The surface this binder covers on acid phosphatase from Selaginella moellendorffii centers on a β-strand, bordered by helices, loops and neighboring strands. It offers backbone groups for hydrogen bonding, aromatic and aliphatic side chains for packing, and scattered charges.

Target sequence: MTVDQFCGIFQRNAEAANLAKGWTVPKDCIDYIGDYMTKGLYGGDVWGATLQSTKFARLFPTNPGTWIFQVDQTLLSNVPYYATRQFGALPRNSTDFDLWVQQGKAVAIKSSLDFYNELLCANWRIVLISDRSEKQREATERNLRAAGYSGWTKLILD

The starting design is a 66-residue minibinder: MSKLEKFKKELKEKYNIYILVIRLPGGGIQIKAVVPNKKELTEEQEKAVKKLFKLIKKIHKEELKQ

The predicted pose of the binder on its target:
């Protein structure tokens, strides 16, 4: 079994929630996962998710309502933060993530921003939900606007 | 029926909230919700959506029997 075969199997099992409690990215897979997150495949997977979301939106008639999005890894990319944690090989640190949030440097995920704007043009109300702390509201709203998002009706924080 | 499926059914039937859950390669998960034909969520709908999002994240992070 090659390293690439092993890391691909690991990644598929992580997606399926088949890994033991407390798992981290194996050291041999840091580059594999890093390439996934930075070299276009993650962006492509999010684009595929927006195709599913578009199909889902078509189940609702010409009187749309409210669409609810998560923020992190749905609208905003935290890939630069994960790079400092060896893309998951190092344990997460909530304090360090909170500092990352305050920097407001997350970028939009392109396909998500496009879909978001299509919903606005189709007269959907948009509500954002996040497990980010209420204390991080200003930084989060600033980051969303800097990334190109606007027009949400409500941002629900934890 | 799983705990997640029971809660998704409750949201649809009781609150008119439709949920889409997408698992990404690499372990990510995206959750979207729609309340059709309604531009203002009730306080109860907001609480229900927040509870579901927390449940899905908890299930995603919790150990499953291998």

Every structure here is computed, and every verdict on binding comes from a predicted interface rather than a measurement. Each candidate makes one replacement in the binder and is compared with the baseline, the best design so far.

Introducing K to A at position 38 is predicted to leave binding about the same. This loop residue meets target T66 through its backbone, and alanine keeps part of that hydrogen bonding, so the lysine side chain appears dispensable. The baseline keeps K38.

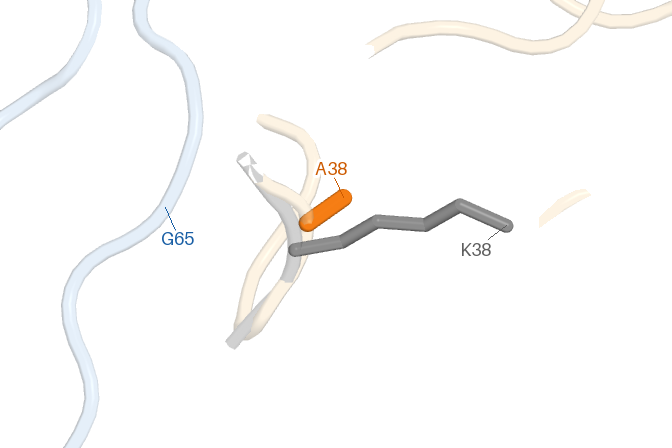
K to A at position 38 beside target G65, with the old side chain gray, the new one orange and the target blue. These views use one predicted model apiece and draw its polar contacts as dashes; the text counts only contacts that most of the models share.

If L to Q at position 41 is introduced, modelled binding weakens sharply. The loop leucine rests against target T66 and I68, whereas the glutamine candidate cannot be placed reliably on the target. A polar amide probably suits this patch poorly, and L41 stays.

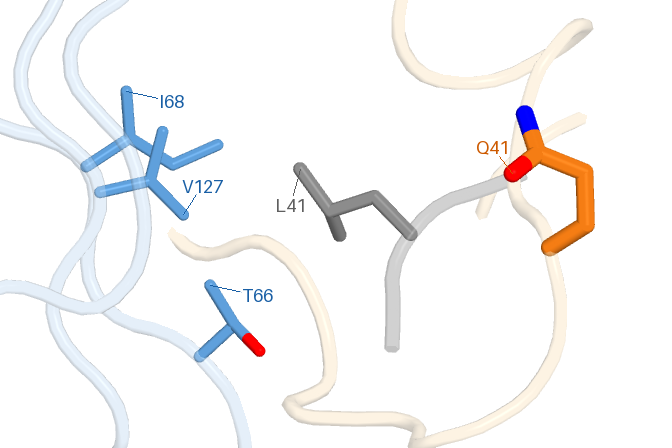
L to Q at position 41, laid onto the earlier design's pose, with target T66, I68 and V127.

When you put L to F at position 24 into the binder, predicted affinity falls. Leucine, in the first strand, touches target D45, and phenylalanine adds Y42 and V46. However, binder Y18, L20 and I22 lose contacts along the same strand, suggesting that fitting the ring disturbs its neighbors. The replacement is dropped.

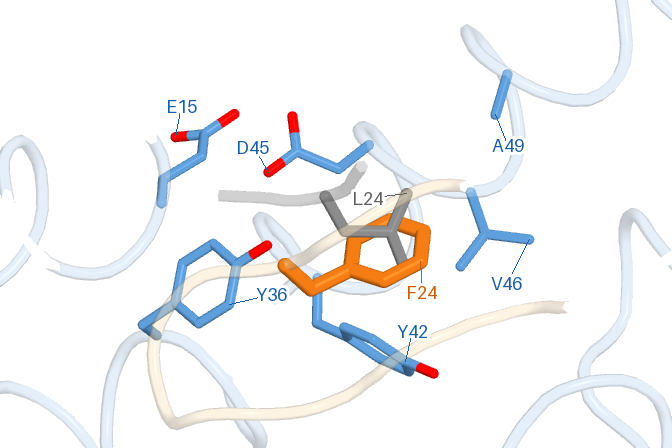
L to F at position 24, with target Y42, D45 and V46.

Following G to V at position 27, the complex shows impaired binding in the model. Glycine, in the second strand, only grazes target E15, while valine lies against target Y82. Binder Y18 and L20 lose target F60 and F56 respectively, so making room for valine may shift the binder. G27 is kept.

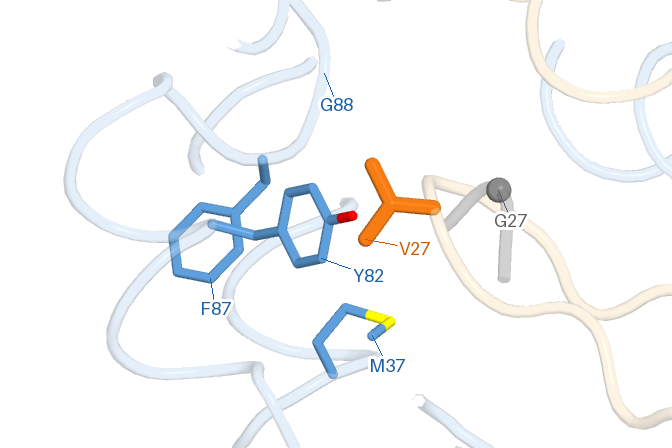
G to V at position 27, with the old binder laid onto the new pose, near target Y82 and F87.

Introducing Y to H at position 18 is expected to leave binding intact. Either ring, projecting from the first strand, lies against target F56 and F60, so the smaller aromatic seems to do the same job. The baseline is unchanged.

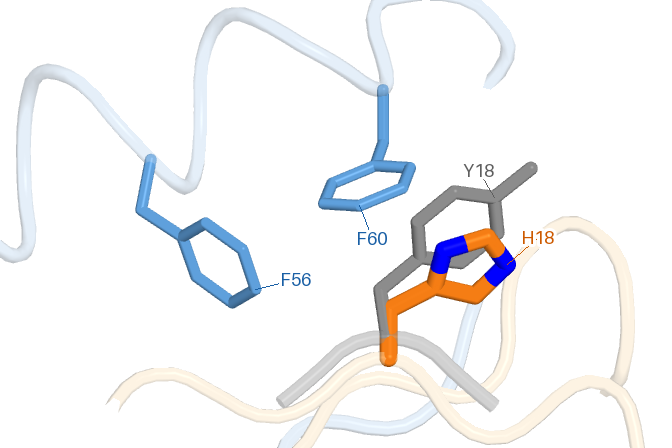
Y to H at position 18, with target F56 and F60.

If G to A at position 26 is introduced, computed binding stays about the same. The loop glycine skims target Q11, E15 and Y36, and alanine's methyl group settles against target I33 and Y36. The extra packing brings no clear benefit, and the glycine remains.

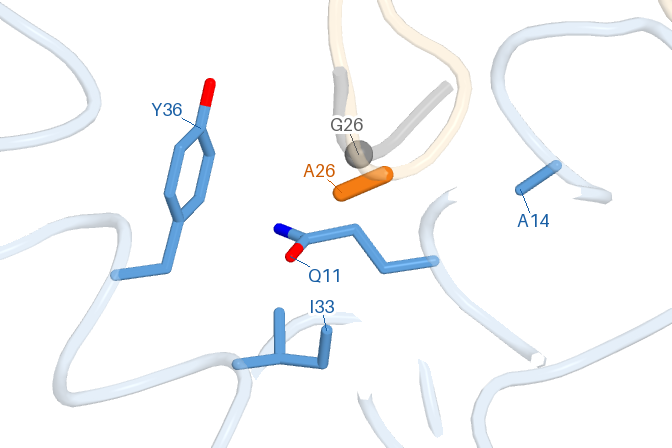
G to A at position 26, with target Q11, A14, I33 and Y36.

When you put Q to I at position 30 into the binder, predicted affinity drops. Glutamine, in the second strand, hydrogen-bonds to the backbone of target Q73 and touches T74. Isoleucine has no polar side-chain group, and its contact with target V46 apparently fails to compensate. Q30 stays.

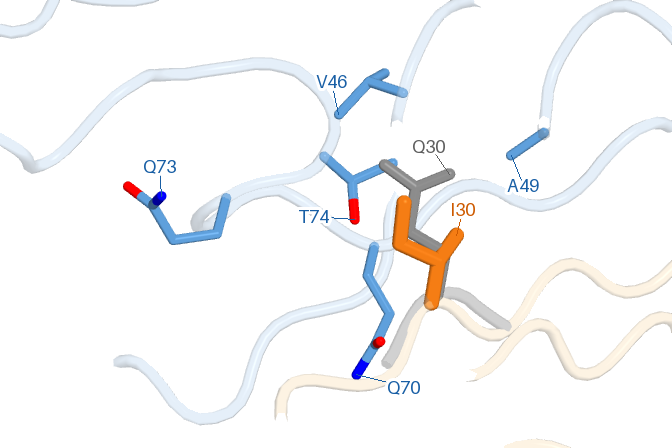
Q to I at position 30, with target V46, Q73 and T74.

Following K to P at position 39, the modelled complex shows improved binding. The loop lysine touches target G65 and hydrogen-bonds to the backbone of N123, but it also holds a positive charge against target R125. Proline keeps contact with that arginine and gains a backbone hydrogen bond to target T66. Relief of repulsion and a stiffer loop may both help. This candidate becomes the baseline.

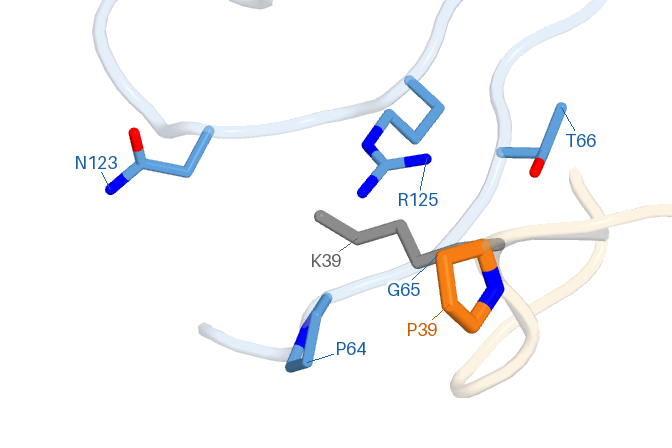
K to P at position 39, with target G65, T66, N123 and R125.

Introducing L to E at position 24 is predicted to raise binding. In the current baseline, leucine touches target V46. Glutamate instead lies against target Y42 and Q73 and hydrogen-bonds to them, while binder R23 gains target E15 and A17. A carboxylate is a good partner for hydroxyl and amide donors, which plausibly outweighs the packing lost at binder Y18 and L20. E24 joins P39 in the baseline.

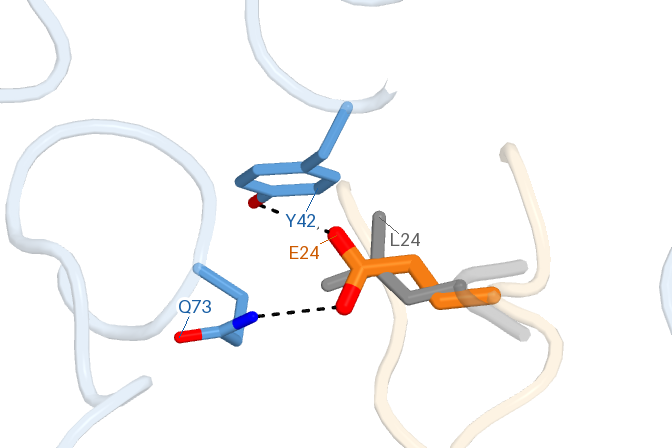
L to E at position 24, with the old binder laid onto the new pose, beside target Y42 and Q73.

If V to Y at position 35 is introduced, expected binding weakens greatly. Valine, in the second strand, pairs its backbone with that of target T66. With tyrosine, no dependable bound arrangement emerges, so it is only an inference that the large ring disrupts strand pairing. V35 is retained.

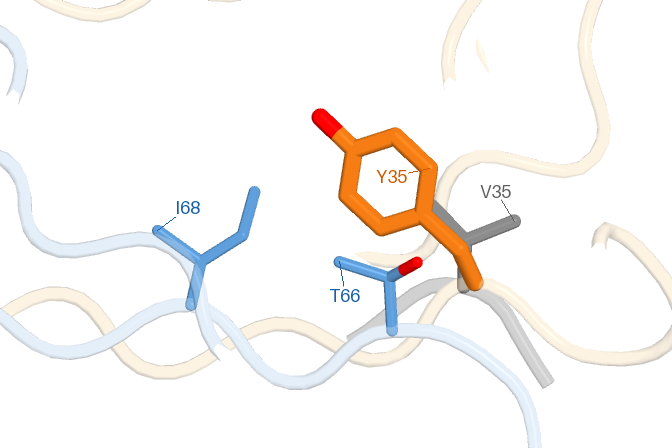
V to Y at position 35, with target T66 and I68.

When you put P to Y at position 39 into the binder, computed affinity falls steeply. Tyrosine preserves the backbone hydrogen bonds to target T66 and R125 and adds packing against the arginine, so local contacts do not explain the fall. Farther away, binder I29 and K57 lose hydrogen bonds to target Q70. Since tyrosine is also uncharged, proline's value may lie in shaping the loop. P39 stays.

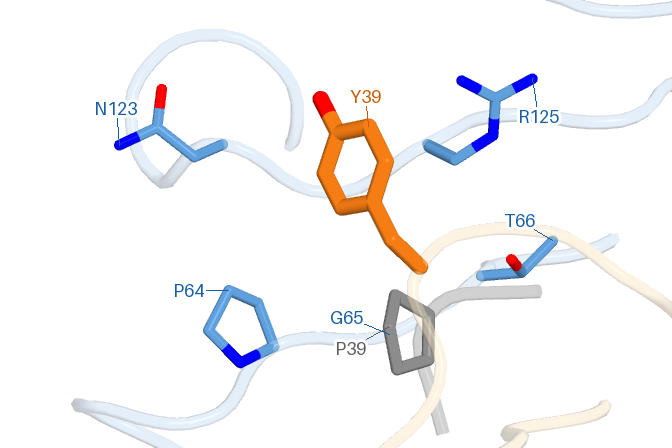
P to Y at position 39, with target T66 and R125.

Following E to D at position 24, the complex shows severely impaired binding in the prediction. Aspartate still touches target Y42, but loses the hydrogen bond to it and its hold on Q73. The charge is the same and the side chain one methylene shorter, which points to reach as the requirement. The baseline keeps E24.

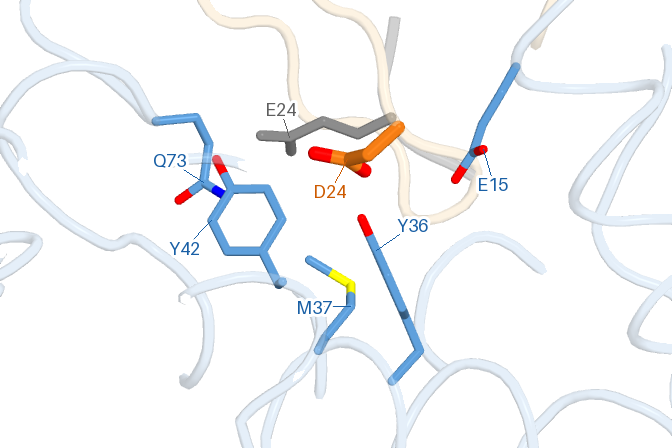
E to D at position 24, with target Y42 and Q73.

Introducing I to F at position 22 is expected to lower binding greatly. Isoleucine, in the first strand, now only brushes target A49, while phenylalanine presses against A49 and Q52. Meanwhile binder E24 loses packing with target Q73, and binder P36 with target F56. The ring may wedge the binder away from its better contacts, and it is not carried forward.

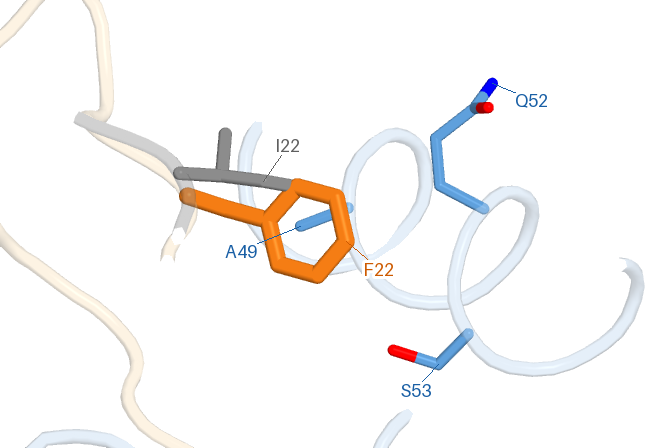
I to F at position 22, with the old binder laid onto the new pose, near target A49, Q52 and S53.

If K to S at position 32 is introduced, modelled binding becomes much weaker. From the second strand, lysine runs along target W67, F69 and T74 and hydrogen-bonds to S53. Serine retains only target W67, probably being too short to supply both hydrocarbon packing and a distant polar tip. Binder E24 also loses its hydrogen bond to target Y42. The lysine remains.

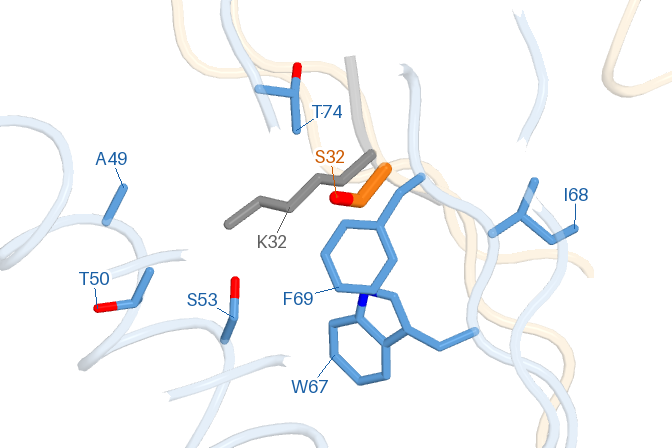
K to S at position 32, with target S53, W67, F69 and T74.

When you put E to W at position 24 into the binder, predicted affinity drops sharply. Tryptophan covers target Y42 and V46 but gives up glutamate's hydrogen bonds to Y42 and Q73. As the phenylalanine candidate also suggests, aromatic bulk seems to be a poor match here. E24 stays.

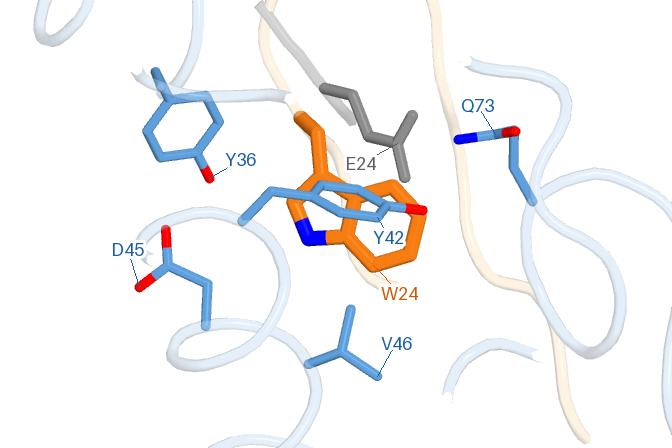
E to W at position 24, with target Y42, V46 and Q73.

Following E to K at position 63, the computed complex shows greatly impaired binding. Glutamate, in the binder's second helix, pairs its backbone with target G22 and W23, whereas lysine hardly reaches them. Backbone contacts alone do not explain the side-chain preference, though charge reversal may reposition the helix end. The baseline keeps E63.

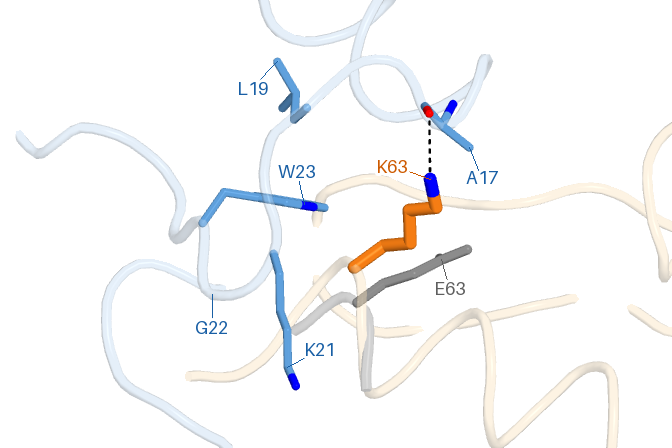
E to K at position 63, with target K21, G22 and W23.

The best design overall carries K to P at position 39 and L to E at position 24. It is predicted to bind far better than the start, with a confidently modelled interface.

Final sequence: MSKLEKFKKELKEKYNIYILVIREPGGGIQIKAVVPNKPELTEEQEKAVKKLFKLIKKIHKEELKQ

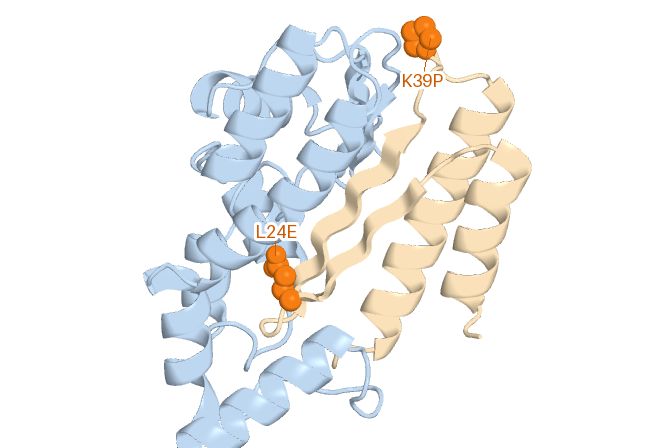
The whole final complex, with the target pale blue, the binder pale orange and the changed side chains, E24 and P39, as orange spheres.

The predictions favor a binder whose second strand pairs through I31, A33 and V35 with the backbone of target Q70, I68 and T66. Around that core, they favor glutamate at position 24, long enough to hydrogen-bond to target Y42 and Q73, and proline at 39, beside target R125. They also prefer polar glutamine at 30, long lysine at 32, compact valine at 35 and nonpolar leucine at 41. The binder's second helix extends the interface, with E46 and K57 forming salt bridges to target K154 and D131, and glutamate preferred at 63.

The replacements tried at binder positions 18, 26 and 38 are tolerated without predicted gain. The models argue against aromatic rings at 22, 24, 35 and 39, valine at 27, shortened side chains at 24 and 32, swapped polarity at 30 and 41, and charge reversal at 63. On this surface, added bulk often gains a local contact while others are lost, so judge each replacement across the whole interface.